# Mutating an antibody Fv against acylphosphatase

Target, an acylphosphatase from Pseudomonadota: MSEHRSVAIIVRGRVQGVGYRAWTKGVAEARGLAGTVRNRQDGSVEAHLAGPAEAVAAVIEACRQGPPGARVEDLTVSDRAASSPAAGTRGVQILPTA

Starting Fv, with heavy (HC) and light (LC) chains each numbered sequentially: VH: EVQLVESGGGLVQPGGSLRLSCAASGFTLSYFEIHWVRQAPGKGLEWVASIDAYYDKTSYADSVKGRFTISADTSKNTAYLQMNSLRAEDTAVYYCARVGNLDDDDDDDDAYLEYWGQGTLVTVSS VL: DIQMTQSPSSLSASVGDRVTITCRASQSIGNALAWYQQKPGKAPKLLIYSASTLQSGVPSRFSGSRSGTDFTLTISSLQPEDFATYYCQQSDRDNRFTFGQGTKVEIK

Here is the predicted structure of the unmutated complex.
Amino acid sequence: MSEHRSVAIIVRGRVQGVGYRAWTKGVAEARGLAGTVRNRQDGSVEAHLAGPAEAVAAVIEACRQGPPGARVEDLTVSDRAASSPAAGTRGVQILPTA
Amino acid sequence: EVQLVESGGGLVQPGGSLRLSCAASGFTLSYFEIHWVRQAPGKGLEWVASIDAYYDKTSYADSVKGRFTISADTSKNTAYLQMNSLRAEDTAVYYCARVGNLDDDDDDDDAYLEYWGQGTLVTVSS
Amino acid sequence: DIQMTQSPSSLSASVGDRVTITCRASQSIGNALAWYQQKPGKAPKLLIYSASTLQSGVPSRFSGSRSGTDFTLTISSLQPEDFATYYCQQSDRDNRFTFGQGTKVEIK
């Protein structure tokens, strides 16, 4: 029995310019998650992920390490309200820097 | 929002010293390269120095090597330019700047300066 | 060190004119070139990076292109706010930057 979970993740450190967003997309989609990932102007990477709670938890733990070359110093997780994830969102989209 | 504020400029005699500060806000200093660029009155832009505080990596223009030292204090989110043995040709407005956000295809060593401070004037005169 | 030869040093133009500014690198730099605009008393402002990528918030009348070691900034229809000095800049693999000498664009 899987529960759905929706989270916002902020990853801080030397995490831009190391393939973090593409890596996150790959790992999250392999686990059946949907959402978005983008660079923030302050140097962090932001992800919004939704899907089975076990898969969300696994991707969060993978994000603490990140791809080769990343240096993750901090990762904060905020649970999102259980209102439906956006219907029609397939996989993980890379969004423009904001 | 990302901001950089320079301070420490002023009038100094040749052979003297000054320390410039670049106070950063809206981002963590050690996550980005910080550069100093100067502009003599009526002249063009000249790159001076850079620091990557995370990896403790610095670079200097030949015109300032051995006289200038760039550093950072990450606890104060501030970069510094220590200028020694100043010469008249060092007279300029000094800007600090931060590189832009890096994309996922970081196989490129280039840097471009997206955010700039307002500049601080250094005058080296007898 | 890589030298950037920017031309012209100045030009006069009218509102609505097409303006072209060039920089030549002394050796290959790929697309590692940025363009900046500077108005009197102000810090430079990034216009274009990676030779042709327009910075967010920069009007689409600005464009950049590369042919070998020759780089061009084009303003397709000059506006009153575009009267400024323009600089190209490269970074080399040793994190050393070089700016072009600048091009002052003046009202005719």

All structures and outcomes here came from computational predictions of the interface, not from measurements.

## HC S30->L

The first mutation replaced a CDR-H1 serine that only grazed the target's R14. The modelled interface deteriorated sharply, and the mutant had no reliable pose. Leucine may have been too bulky or greasy for this part of the loop, but one faint contact did not explain so large an effect.

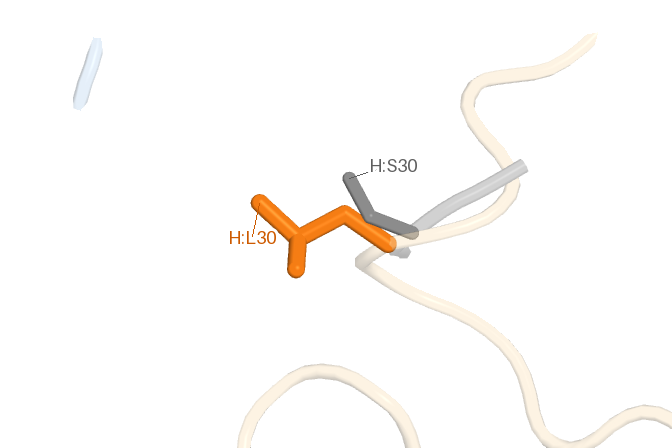
HC S30->L, with the old side chain gray and the new one orange; target residues, blue in close-ups, are too distant to appear here. Only one of the repeated predictions is pictured each time, with dashes for its possible hydrogen bonds; the text counts only contacts that most of the models share.

## HC Y31->V/Y54->W/R98->L

HC Y31 lay against the target's R12, G13, R14 and E73, hydrogen bonding to the last two. HC Y54 touched target R14 and R71, and HC R98 bonded to the backbone of target Q41. This mutant was a far poorer predicted binder and could not be placed with confidence. Any of the three mutations could have been responsible.

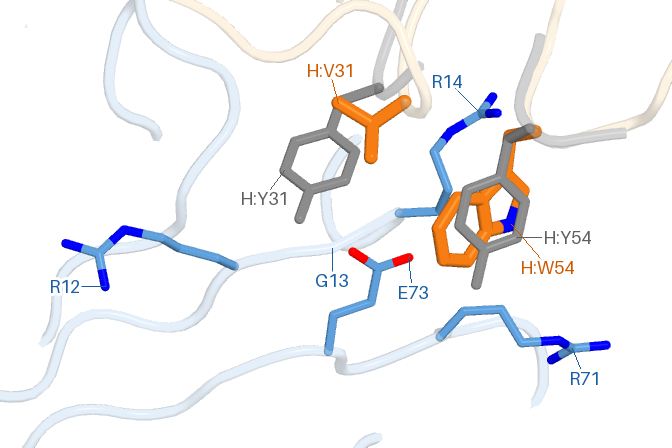
HC Y31->V/Y54->W laid onto the earlier pose, with target R12, G13, R14, R71 and E73.

## HC Y54->F

This CDR-H2 mutation removed the hydroxyl from a ring resting on the target's R14 and R71. It was computed to be favorable, and the mutant became the template for further changes. Phenylalanine kept both arginine contacts and added target E73, while HC Y31 gained a hydrogen bond to the backbone of target G13. A plain ring probably settled more easily against these long side chains.

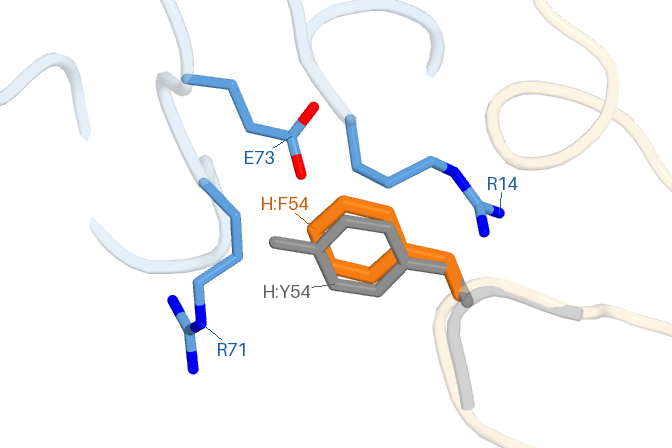
HC Y54->F beside target R14, R71 and E73.

## HC N101->M

In CDR-H3, HC N101 hydrogen bonded to the target's Q16 and R40 backbone and touched its T97. Methionine was predicted to be very damaging. It lay against target Q41 and T97, and HC D104 gained packing with target R21, but both hydrogen bonds vanished. Packing apparently could not replace the polar amide.

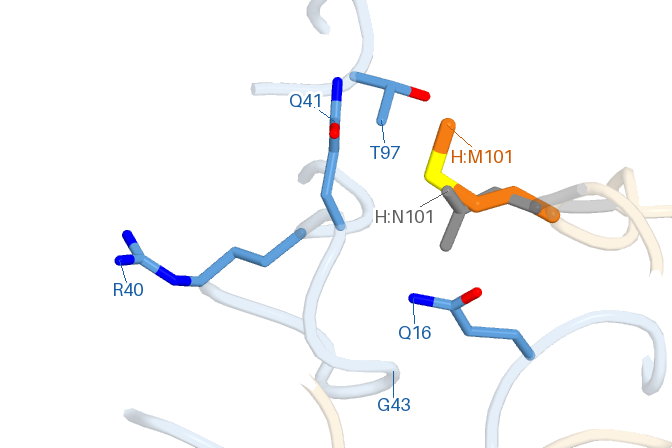
HC N101->M among target Q16, R40, Q41, G43 and T97.

## HC F54->D/G100->A/L102->A

HC F54 contacted target R14, R71 and E73, while HC G100 had no steady partner. HC L102 leaned on target G17 and bonded through its backbone to target N39. The mutant underperformed in silico.

HC D54 formed salt bridges with both arginines, but HC A102 made only glancing contacts and HC A100 no lasting ones. HC Y31 also lost its packing with target R12 and its bond to G13. The new charge pairs seemingly did not offset the combined losses.

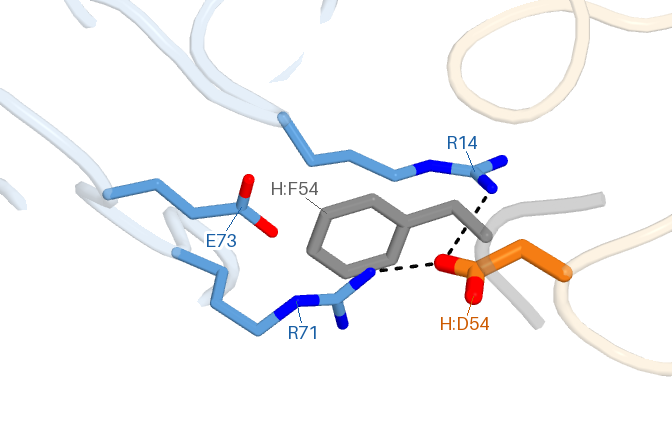
HC F54->D with target R14, R71 and E73.

## HC T28->N

This CDR-H1 threonine just brushed the target's D42. With asparagine, the Fv was a poorer predicted binder. The light touch remained and HC D104 gained packing with target R21, so the contacts left the decline unexplained.

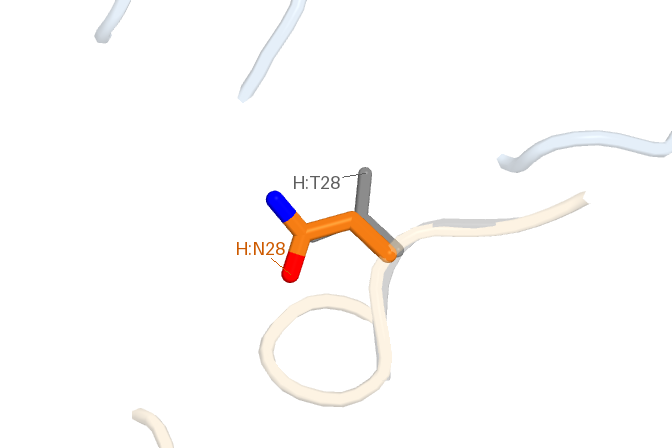
HC T28->N, with no target residue near enough to draw.

## HC F32->G

The CDR-H1 ring of HC F32 covered the target's D42 and G43. Its removal was computed to be strongly unfavorable, leaving no dependable pose. Glycine probably both emptied the space over target G43 and loosened the binder's loop.

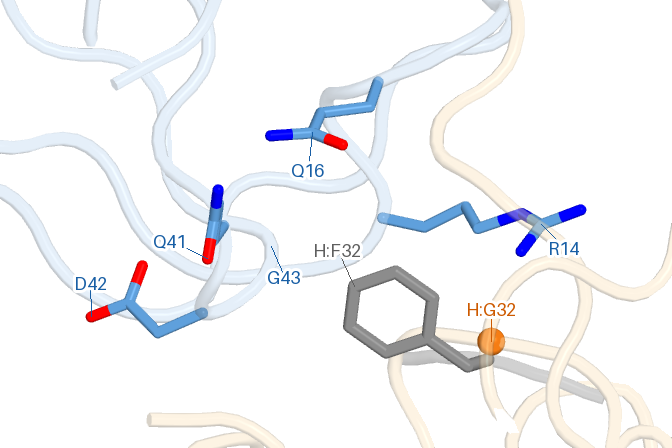
HC F32->G near target R14, Q16, Q41, D42 and G43.

## HC R98->G

From the base of CDR-H3, HC R98 hydrogen bonded to the backbone of target Q41. The glycine mutant underperformed badly in silico, and its placement was uncertain. Arginine's reach likely mattered, and it may also have braced the loop.

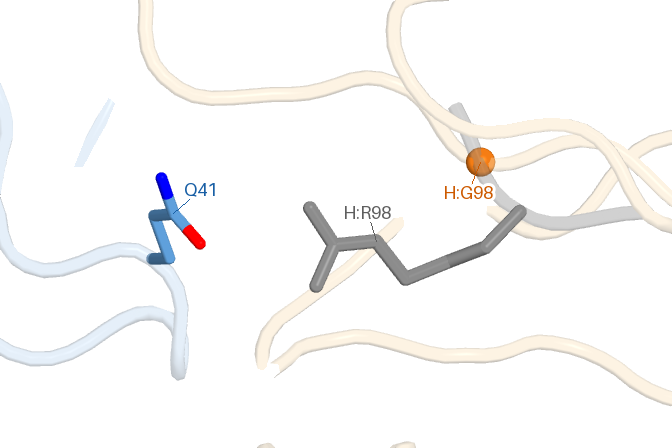
HC R98->G beside target Q41.

## HC Y112->R

HC Y112, further along CDR-H3, had no lasting contact with the target. Arginine was predicted to be advantageous and joined HC F54 in the template. It found no steady partner either, so the contacts offered no explanation. One possibility is that its positive charge helped balance the aspartate-rich loop.

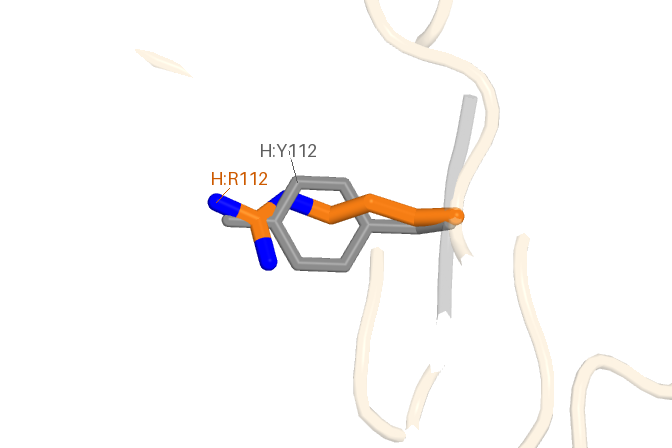
HC Y112->R, with no target residue within drawing range.

## HC Y31->S/D52->L/F54->H

All three original residues met the target's R14: HC D52 through a salt bridge, and HC Y31 and F54 through packing that extended to target E73. The modelled interface deteriorated severely, and no trustworthy pose emerged. Changing so much around one arginine plausibly dismantled the patch, though the individual effects could not be separated.

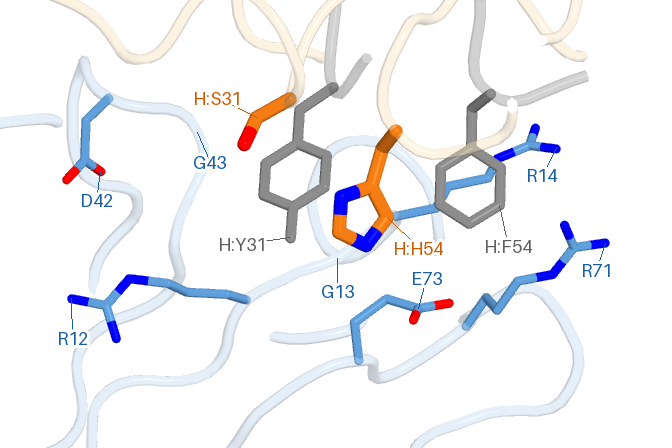
HC Y31->S/F54->H with target residues including R12, R14, R71 and E73.

## HC F27->A

HC F27 rested against the target's D42. Trimming it to alanine was computed to be unfavorable. The contact survived, suggesting that the larger ring offered fuller packing or helped shape CDR-H1.

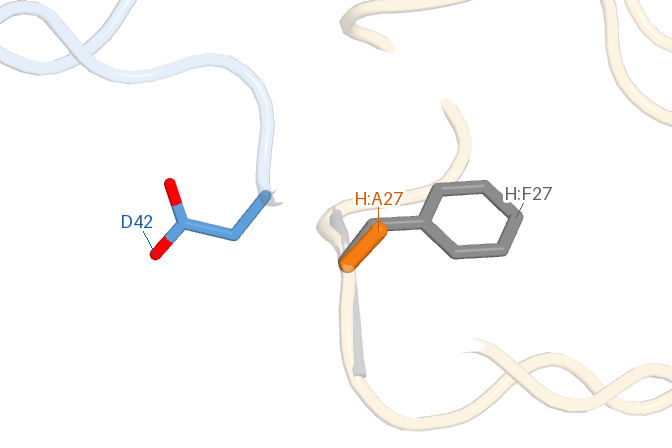
HC F27->A next to target D42.

## HC Y55->D/G100->A/L102->G

HC Y55 in CDR-H2 flanked target R14, HC L102 engaged target G17 and N39, and HC G100 had no regular contact. The result was a much poorer predicted binder without a convincing pose. An acid may have been an inadequate substitute for the ring beside R14, but this mutant could not distinguish that from the CDR-H3 changes.

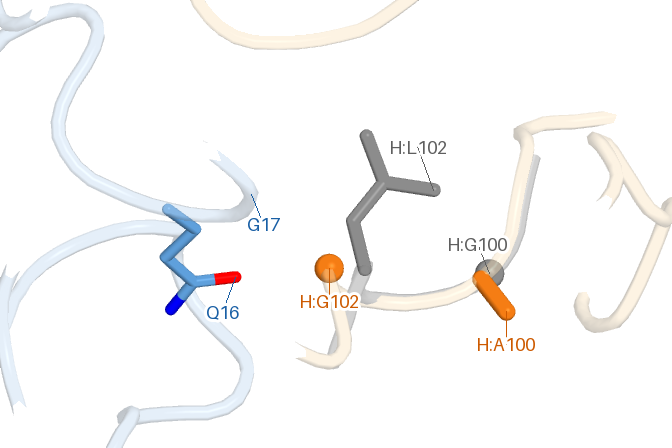
HC G100->A/L102->G with target Q16 and G17.

## HC Y31->E/F32->Y/L102->K

These positions spanned the site: HC Y31 on target R12 to R14 and E73, HC F32 on target D42 and G43, and HC L102 on target G17 and N39. Together the mutations were predicted to be highly damaging, and the pose was unresolved. Glutamate might have repelled target E73, or the added hydroxyl crowded target D42, though neither was tested alone.

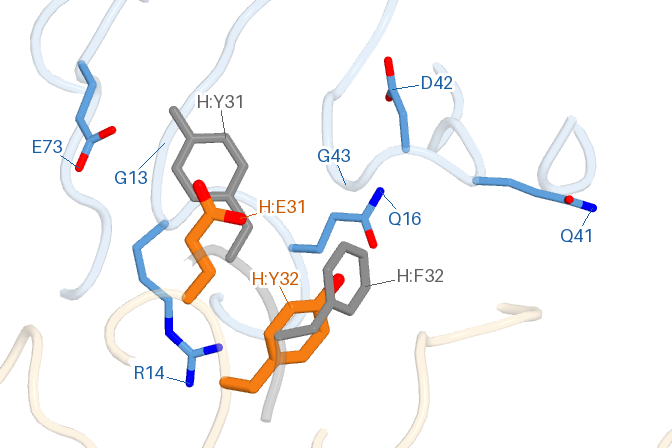
HC Y31->E/F32->Y with target residues including R14, D42, G43 and E73.

## HC V99->R/G100->A/L102->G

Of these CDR-H3 residues, only HC L102 consistently met the target, at G17 and N39. The mutant outperformed the template in silico, and all three mutations were carried forward.

The new residues hardly engaged the target, but contacts shifted elsewhere. HC T28 gained a backbone-to-backbone hydrogen bond with target D42, while HC Y31 bonded through its backbone to target R14 and reached G43. HC N101 lost its bond to target R40 and its packing with Q41 and T97.

A reshaped CDR-H3 may have let CDR-H1 sit closer. Since HC G100->A/L102->G had also accompanied HC Y55->D, that earlier decline probably reflected the change at HC Y55, the absence of HC R99, or both.

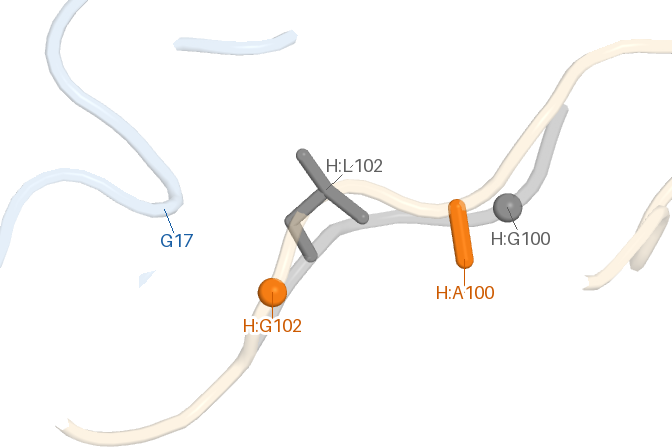
HC G100->A/L102->G beside target G17.

## HC E114->D and LC A32->K/N95->G

These residues sat in CDR-H3, CDR-L1 and CDR-L3 respectively, none in steady contact with the target. The mutations were predicted to be tolerated, with no clear change, and the template was kept. The replacements found no stable partners, and HC Y115 lost a hydrogen bond to target Q41 at little apparent net cost.

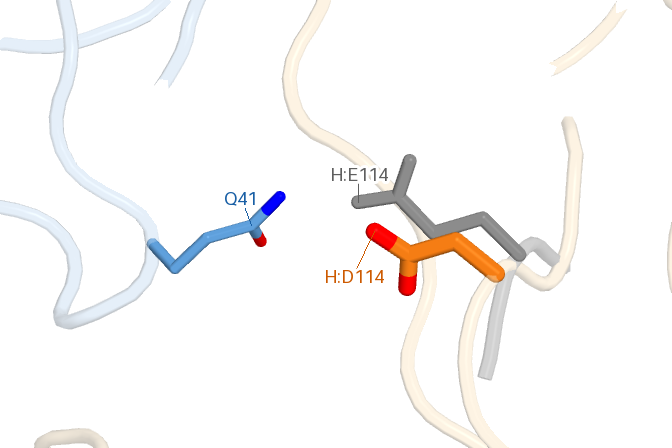
HC E114->D with target Q41.

## HC F54->Y/G102->L and LC A32->S

Two reversions accompanied one CDR-L1 mutation. HC F54 lay against target R14, R71 and E73, HC G102 skimmed target G17 and N39, and LC A32 had no steady partner. The modelled interface deteriorated.

HC Y54 kept the packing and added a hydrogen bond to target E73, but HC L102 only grazed target G17, and HC Y31 lost its backbone bond to target R14. The combination may have undone the closer seating of CDR-H1.

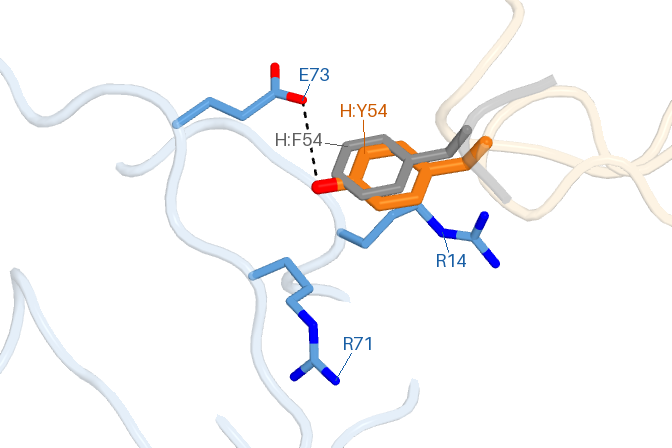
HC F54->Y against target R14, R71 and E73.

## The final design: HC Y54->F/V99->R/G100->A/L102->G/Y112->R

The best design carried these five mutations and was a far better predicted binder than the starting Fv, with a confidently modelled interface.

Final sequence: VH: EVQLVESGGGLVQPGGSLRLSCAASGFTLSYFEIHWVRQAPGKGLEWVASIDAFYDKTSYADSVKGRFTISADTSKNTAYLQMNSLRAEDTAVYYCARRANGDDDDDDDDARLEYWGQGTLVTVSS VL: DIQMTQSPSSLSASVGDRVTITCRASQSIGNALAWYQQKPGKAPKLLIYSASTLQSGVPSRFSGSRSGTDFTLTISSLQPEDFATYYCQQSDRDNRFTFGQGTKVEIK

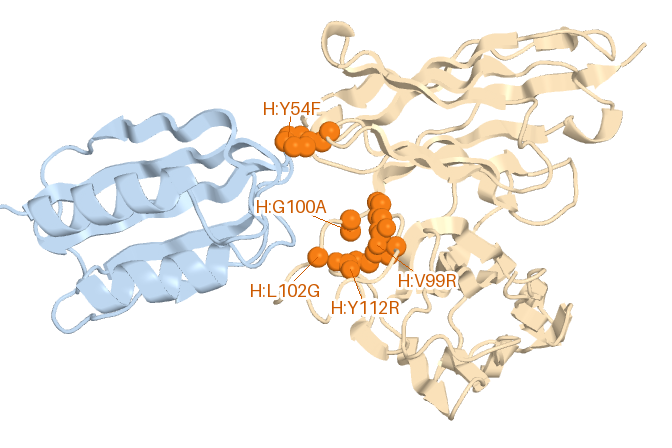
The final complex, with the target pale blue, the binder pale orange and the side chains that differ from the start as orange spheres.

## What this target wants from a binder

The predictions favored a heavy-chain grip on two patches. At the target's strand residues R12 to R14, R71 and E73, that meant aromatic rings at HC 31, 54 and 55, plus an acid at HC 52 paired with R14. Phenylalanine was preferred to tyrosine at HC 54; the other positions were changed only in combinations.

Around the target's Q41 to G43 and Q16, the predictions favored rings at HC 27 and 32, a long hydrogen bond donor at HC 98 and an amide at HC 101, supported by HC Y115 and the backbone of HC T28.

The models argued against stripping those side chains, placing leucine at HC 30, or trading the polar bonds of HC N101 for hydrophobic packing, and an added salt bridge or hydrogen bond did not guarantee a gain. Room for predicted improvement lay mostly in CDR-H3 beside the main contacts, with arginine at HC 112 and the combination of HC R99, A100 and G102.